# Side-chain replacements in a nanobody against a DUF2007 protein

The target was a DUF2007 domain-containing protein from unclassified Bacillota.

Target sequence: MFYCENCYLLNEENTCAFCGSRLTRGPKMDDYCFIGNKCSPWAEMYHGILKDDHIPVIIRQWSPRTAAYTGEVGTRTDFFVPYSELDHARQLEQALMDSSFEQPD

Starting nanobody, numbered sequentially: QVQLVESGGGLVQPGGSLRLSCAASGSIARIYEMGWYRQAPGEQRESVASMYSYGYTSYADSVKGRFTISRDNAKNTVALQMNSLKPEDTAVYYCHAFRIWKEFGAEYWGQGTQVTVSS

Modelled complex:
Amino acid sequence: MFYCENCYLLNEENTCAFCGSRLTRGPKMDDYCFIGNKCSPWAEMYHGILKDDHIPVIIRQWSPRTAAYTGEVGTRTDFFVPYSELDHARQLEQALMDSSFEQPD
Amino acid sequence: QVQLVESGGGLVQPGGSLRLSCAASGSIARIYEMGWYRQAPGEQRESVASMYSYGYTSYADSVKGRFTISRDNAKNTVALQMNSLKPEDTAVYYCHAFRIWKEFGAEYWGQGTQVTVSS
Repeated sequence: MFYCENCYLLNEENTCAFCGSRLTRGPKMDDYCFIGNKCSPWAEMYHGILKDDHIPVIIRQWSPRTAAYTGEVGTRTDFFVPYSELDHARQLEQALMDSSFEQPD
Repeated sequence: QVQLVESGGGLVQPGGSLRLSCAASGSIARIYEMGWYRQAPGEQRESVASMYSYGYTSYADSVKGRFTISRDNAKNTVALQMNSLKPEDTAVYYCHAFRIWKEFGAEYWGQGTQVTVSS
């Protein structure tokens, strides 16, 4: 397992799948990992769940100019969590997706 | 820290083209996103185009198809090719970068470069 410092991503191989950089080390406990993005209302719900469980999280919000005045479309939130919390953050994400879609299992 | 310097602004006629460039200096590791914002007089600053380290690009709807963002990894620069310029593209254009530094999200802004589209 290798960590890309430029992409904030884990890789099984020593070459980053996204930027092509040679990777020389594994992740450290406090390395922040990109775990995806979400739009409203999932972004706000997920952020709240992470905060309620005391998971350190960094977010980056962005939107196309046109969507800004409506607040409905194009606003996306990128999420980053420490490697030490990665599995926990993904379990909370799965629980959110399961309950929000009202799908069996 | 990261310092951003824009260049390439100026005056151009409608339908013309300009190329903006932004050079990052200092410690450039871990830059997740680089891009361009603009602000017209009396308006809020708005995102124009962004390029992410994982290869995704995004554009404001008003510039899609006319503007192209690109990155020169060797020079650690980002450029904005602006074609088919319209008077409503008149604004100060700012280079922007985002990274995670230690345990914080950090944003960096350039000083801005004026673009004026006028007869």

All structures and effects on binding described here were predicted by computer, and none was measured.

## The tip of CDR3 and the CDR2 face

The first trial, E103D in CDR3, raised computed binding. Glutamate and aspartate both only grazed the target's Y32 and I58, so the contacts did not explain the gain. D103 entered the parent sequence, the best design so far, against which each new trial was judged.

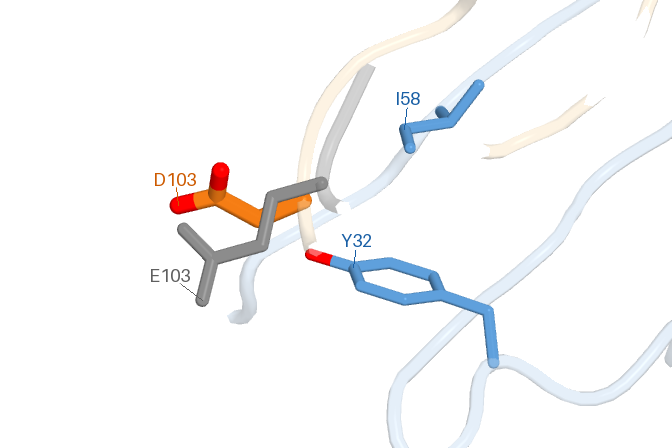
E103D beside target Y32 and I58, with the old side chain gray, the new one orange and target residues blue. The close-ups each come from a single predicted structure, whose polar contacts are dashed; the discussion ignores those that don't recur across predictions.

Y52F and S53Y in CDR2, together with the reversion D103E, sent computed binding sharply down. In the parent sequence, Y52 had rested on the target's W62 and S53 on its C7, but the variant could not be placed reliably. A tyrosine may have been too large for position 53, although no single replacement could be blamed.

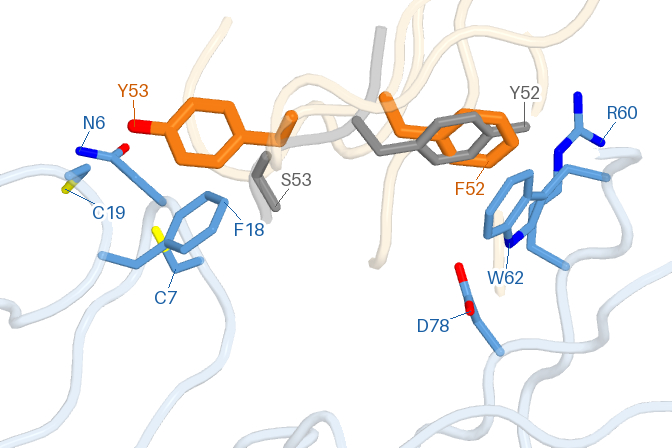
S53Y and Y52F near target N6, C7, W62 and D78.

With Y52R alone, the nanobody was expected to be a much stronger binder. Arginine kept the contact with target W62, as its long, flat-tipped side chain often does with aromatic rings. Binder Y54 also reached target F34, while binder Y37 lost its hydrogen bond to target R60. These shifts only partly accounted for so large a gain. R52 was retained.

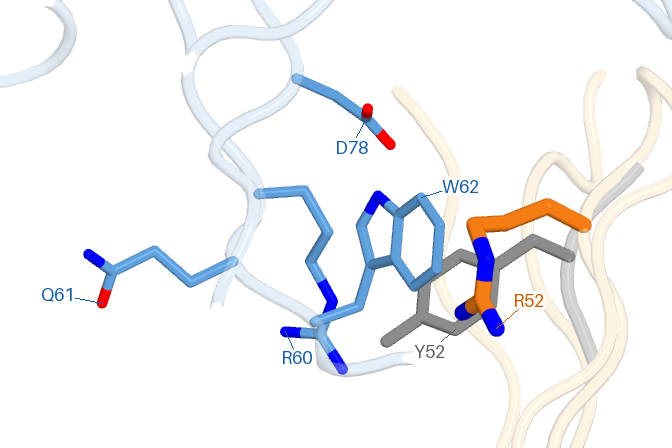
Y52R among target R60, Q61, W62 and D78.

Computed binding went up when Y54F, S58Y and K102G were combined, and all three were carried forward. F54 added the target's C7 to the hydrophobic contacts with F18 and F34. Y58 exchanged the serine's hydrogen bond to the backbone of target S63 for packing against W62 and R76. G102, like the lysine, only brushed target Y32.

Nearby, binder R52 left target W62 and formed a salt bridge with D78. Binder Y56 also left W62, binder S47 moved against it, and binder Y37 regained its hydrogen bond to target R60. The benefit could not be divided among the replacements.

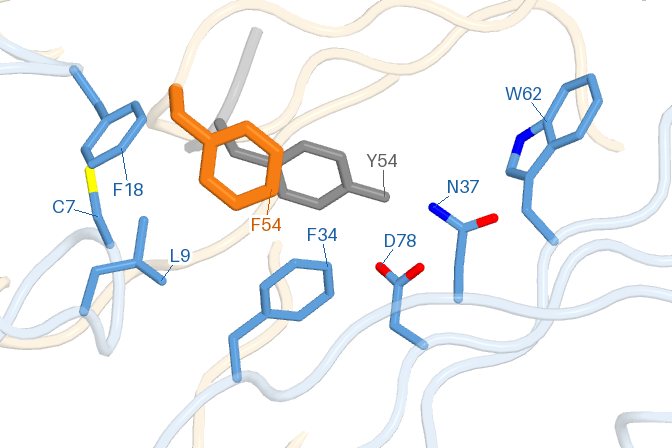
Y54F with target C7, F18 and F34.

## CDR3 along the target's Y8 and I58

The pair I100Y and G102P was expected to give a much weaker binder. I100 had nestled among the target's Y8, Y32, I58 and F80, with a backbone hydrogen bond to Y8, whereas G102 had been peripheral. No dependable arrangement emerged for the variant. Tyrosine may have crowded the site, or proline may have constrained the loop.

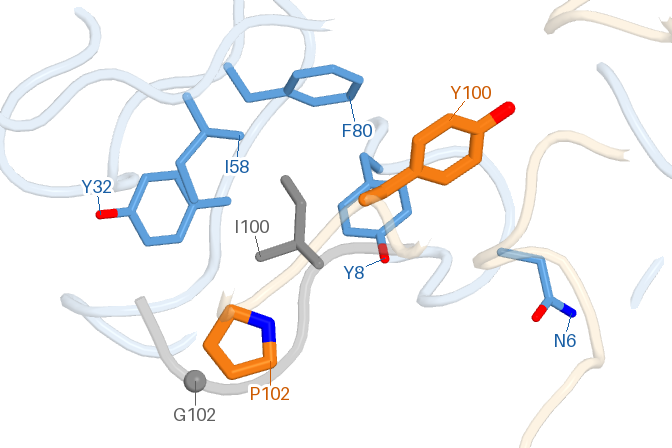
I100Y and G102P laid onto the parent sequence's pose, near target Y8, Y32, I58 and F80.

G105Y lowered computed binding steeply. The glycine had made only glancing contact with target I58, yet tyrosine left the position of the nanobody uncertain. The loop perhaps needed glycine's flexibility, or had no room for a ring.

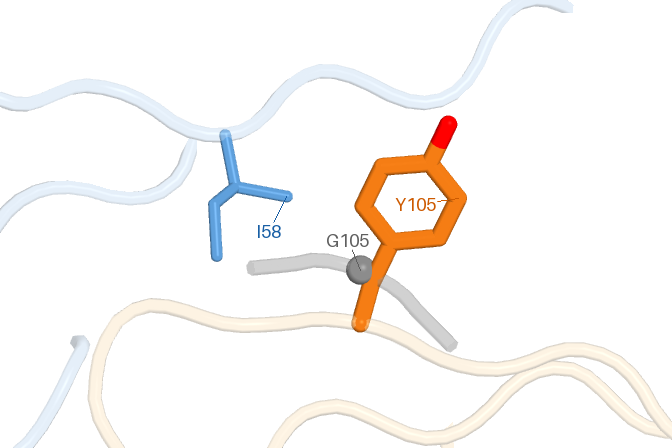
G105Y beside target I58.

A large fall in computed binding followed R99Y. Both residues merely skimmed target Y8, and the contact changes lay elsewhere. Binder Y37 lost its hydrogen bond to target R60, while binder S47 and Y58 parted from target W62 and R76, respectively. Binder F54, Y58 and D103 gained contacts with target L9, P64 and Y32, in that order. The arginine may have supported the loop or the overall fit indirectly.

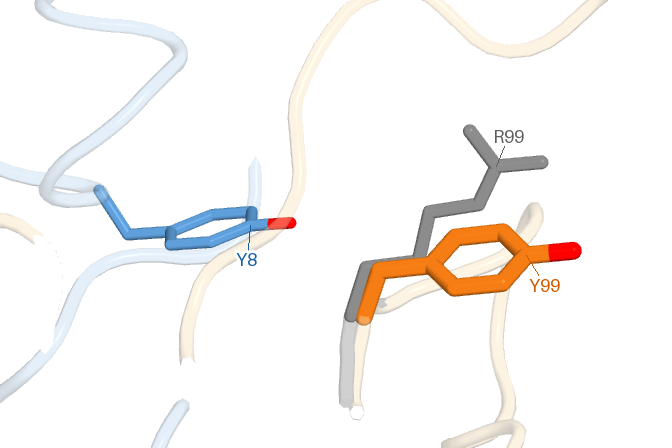
R99Y beside target Y8.

The I100W variant was expected to be a far weaker binder. Isoleucine's fit among target Y8, Y32, I58 and F80 gave way to a complex that could not be modelled with confidence. As with the earlier tyrosine, the likely reading was that this hydrophobic site could not accommodate a large ring.

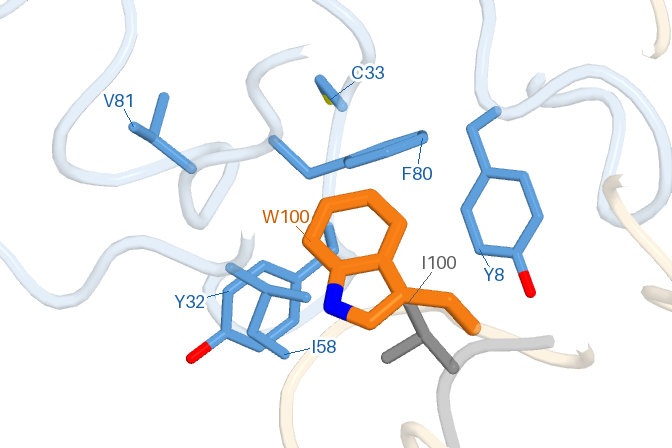
I100W laid onto the parent sequence's pose, among target Y8, Y32, I58 and F80.

## CDR2 and the margin of CDR3

Computed binding went down with S53N and Y59D. N53 preserved the hydrogen bond to the backbone of target N6 but lost the serine's packing against that residue. D59 gave up the tyrosine's faint contact with target W62 and P64. Binder R52 returned to target W62, while binder S47 left it and binder Y58 left target R76. Either replacement could have unsettled this face.

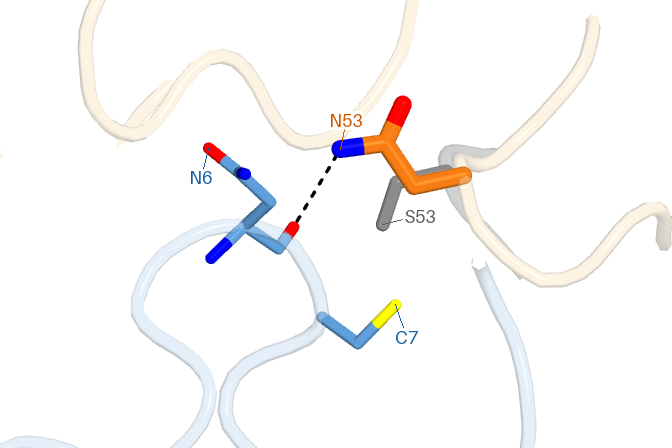
S53N beside target N6 and C7.

Y56D with F104V was expected to make a stronger binder, and both joined the parent sequence. Position 56 had no persistent contact before or after, and position 104 stayed at the fringe of target I58. The contacts therefore offered no explanation, beyond showing that neither ring had been closely engaged.

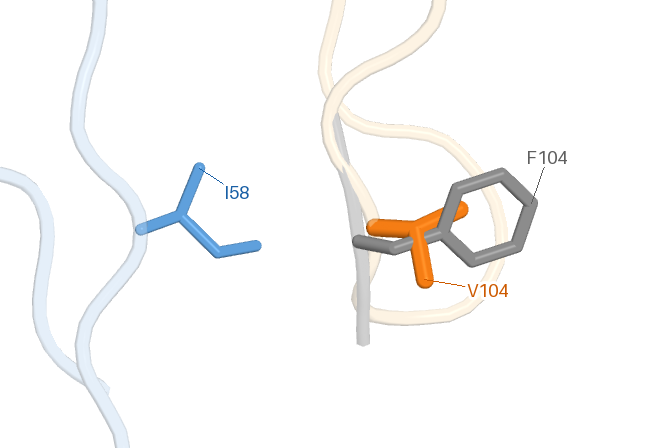
F104V beside target I58.

D103L reduced computed binding. Leucine lay as loosely against target Y32 and I58 as aspartate had, so its hydrophobicity brought no new packing. Together with E103D, this suggested a preference for a short acidic side chain, for reasons the contacts did not reveal.

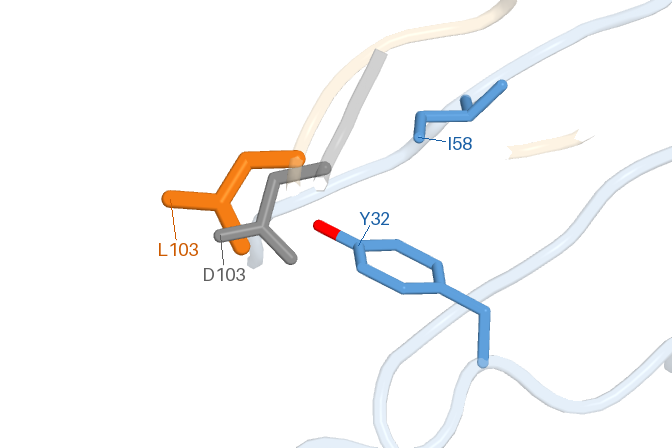
D103L beside target Y32 and I58.

Y58F left computed binding essentially unchanged. Phenylalanine lay against target W62 and R76 just as tyrosine had, which implied that the ring supplied the contact and the hydroxyl was dispensable. The parent sequence kept Y58.

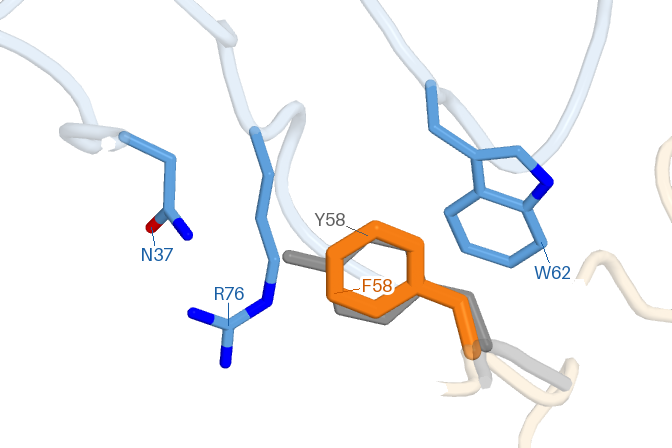
Y58F with target N37, W62 and R76.

The S53T variant was expected to be a weaker binder. Threonine kept the hydrogen bond to the backbone of target N6 and the contact with C7, but no longer fitted against N6 itself. Binder S47 lost both its contact with target W62 and its hydrogen bond to the S63 backbone, although binder R30 gained a salt bridge with target D31. Every variant with a larger residue at position 53 had fared worse, consistent with a tight space.

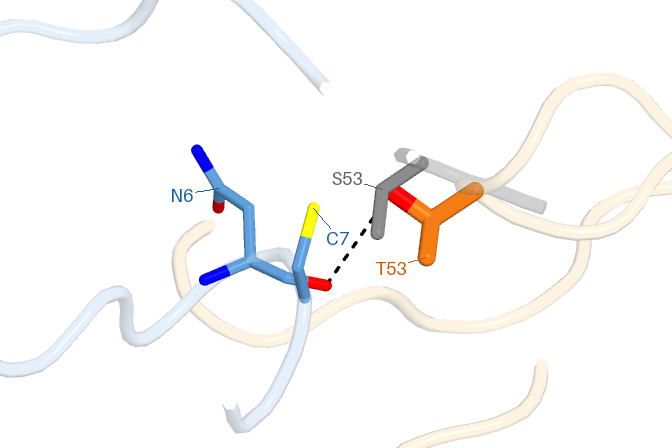
S53T beside target N6 and C7.

## CDR1 and the surroundings of the target's R60

Computed binding dropped markedly with R30L in CDR1. Arginine had lain along target E5, forming a salt bridge with it, and had made backbone hydrogen bonds to N6 and Y8. Leucine kept the bond to N6 and settled against N6 and C19, but lost E5 and Y8. Binder Y32 and S53 also lost packing with target D78 and C7, respectively, while binder F98 gained target F80. The salt bridge was apparently worth more than relief from the like charge of target R25.

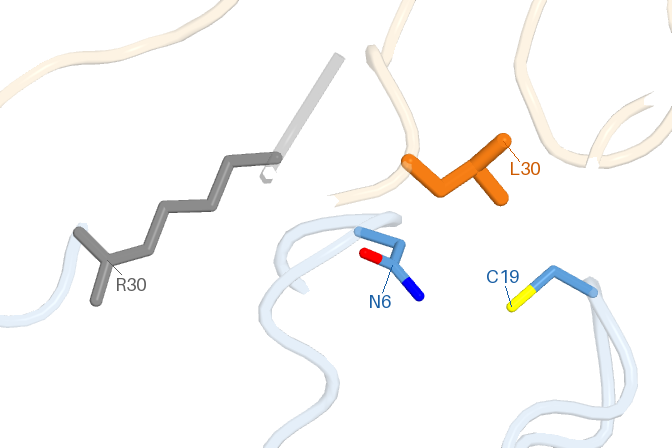
R30L near target N6 and C19, with the old binder laid onto the new pose.

F98Y in CDR3 was expected to yield a much weaker binder. The phenylalanine had leaned on target R60, and with tyrosine no reliable binding position was found. The added hydroxyl may have lacked space or a hydrogen-bonding partner.

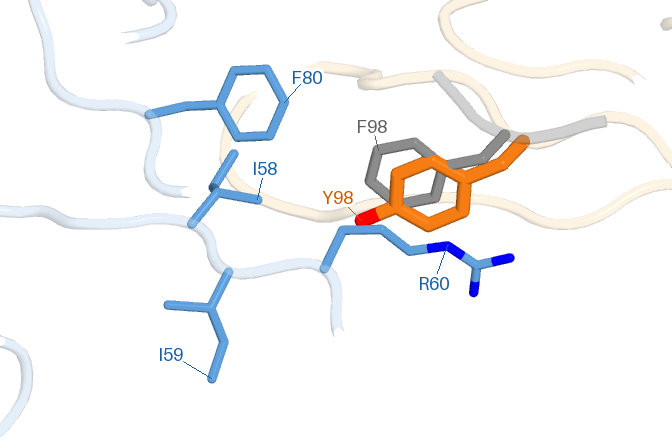
F98Y near target I58, I59, R60 and F80.

When Y32I and E33T were made together, computed binding fell heavily. Binder Y32 had lain against target Y8, D78 and F80 and hydrogen-bonded to D78, while binder E33 had formed a salt bridge with target R60. Isoleucine could not supply that hydrogen bond, nor threonine the charge, and the variant's placement was uncertain. The two effects were not separated.

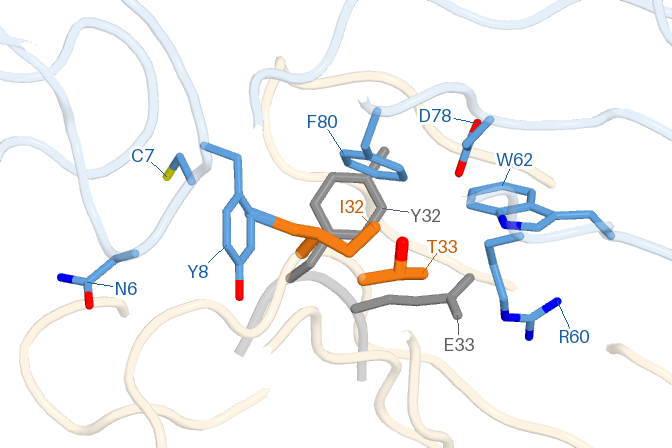
Y32I and E33T near target Y8, R60, D78 and F80.

## The resulting design and the target's preferences

The best design carried Y52R, Y54F, Y56D, S58Y, K102G, E103D and F104V. It was expected to be a much stronger binder than the starting nanobody, and its interface was predicted with confidence.

Final sequence: QVQLVESGGGLVQPGGSLRLSCAASGSIARIYEMGWYRQAPGEQRESVASMRSFGDTYYADSVKGRFTISRDNAKNTVALQMNSLKPEDTAVYYCHAFRIWGDVGAEYWGQGTQVTVSS

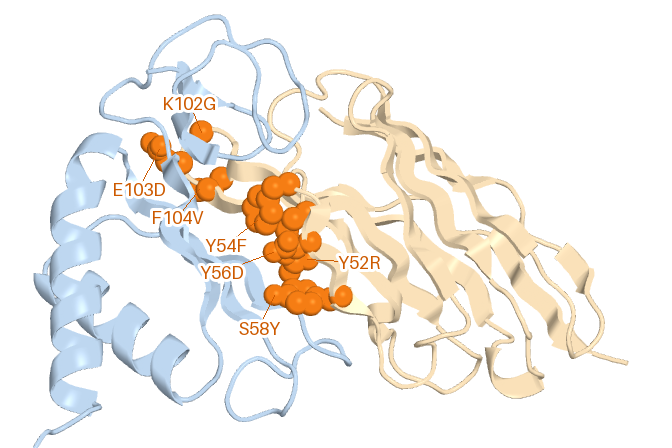
The final complex, with the target pale blue, the binder pale orange and side chains that differ from the start as orange spheres.

The predictions favored complementary charges: binder R30 against target E5, binder R52 against target D78, and binder E33 and E107 around target R60, which also met binder Y37 and F98. The hydrophobic patch at target Y8, Y32, I58 and F80 suited a compact aliphatic residue, binder I100, with binder Y32 alongside. In CDR2, the favored design had a small serine at 53 against target N6 and C7, a phenylalanine at 54 against target C7, F18 and F34, and a ring at 58, with or without a hydroxyl, against target W62 and R76.

The predictions argued against larger side chains at binder positions 53, 100 and 105, a hydroxyl on F98, leucine at 30 or 103, and the joint loss of Y32 and E33. They also favored keeping binder R99, which, like G105, mattered greatly despite making very little contact with the target.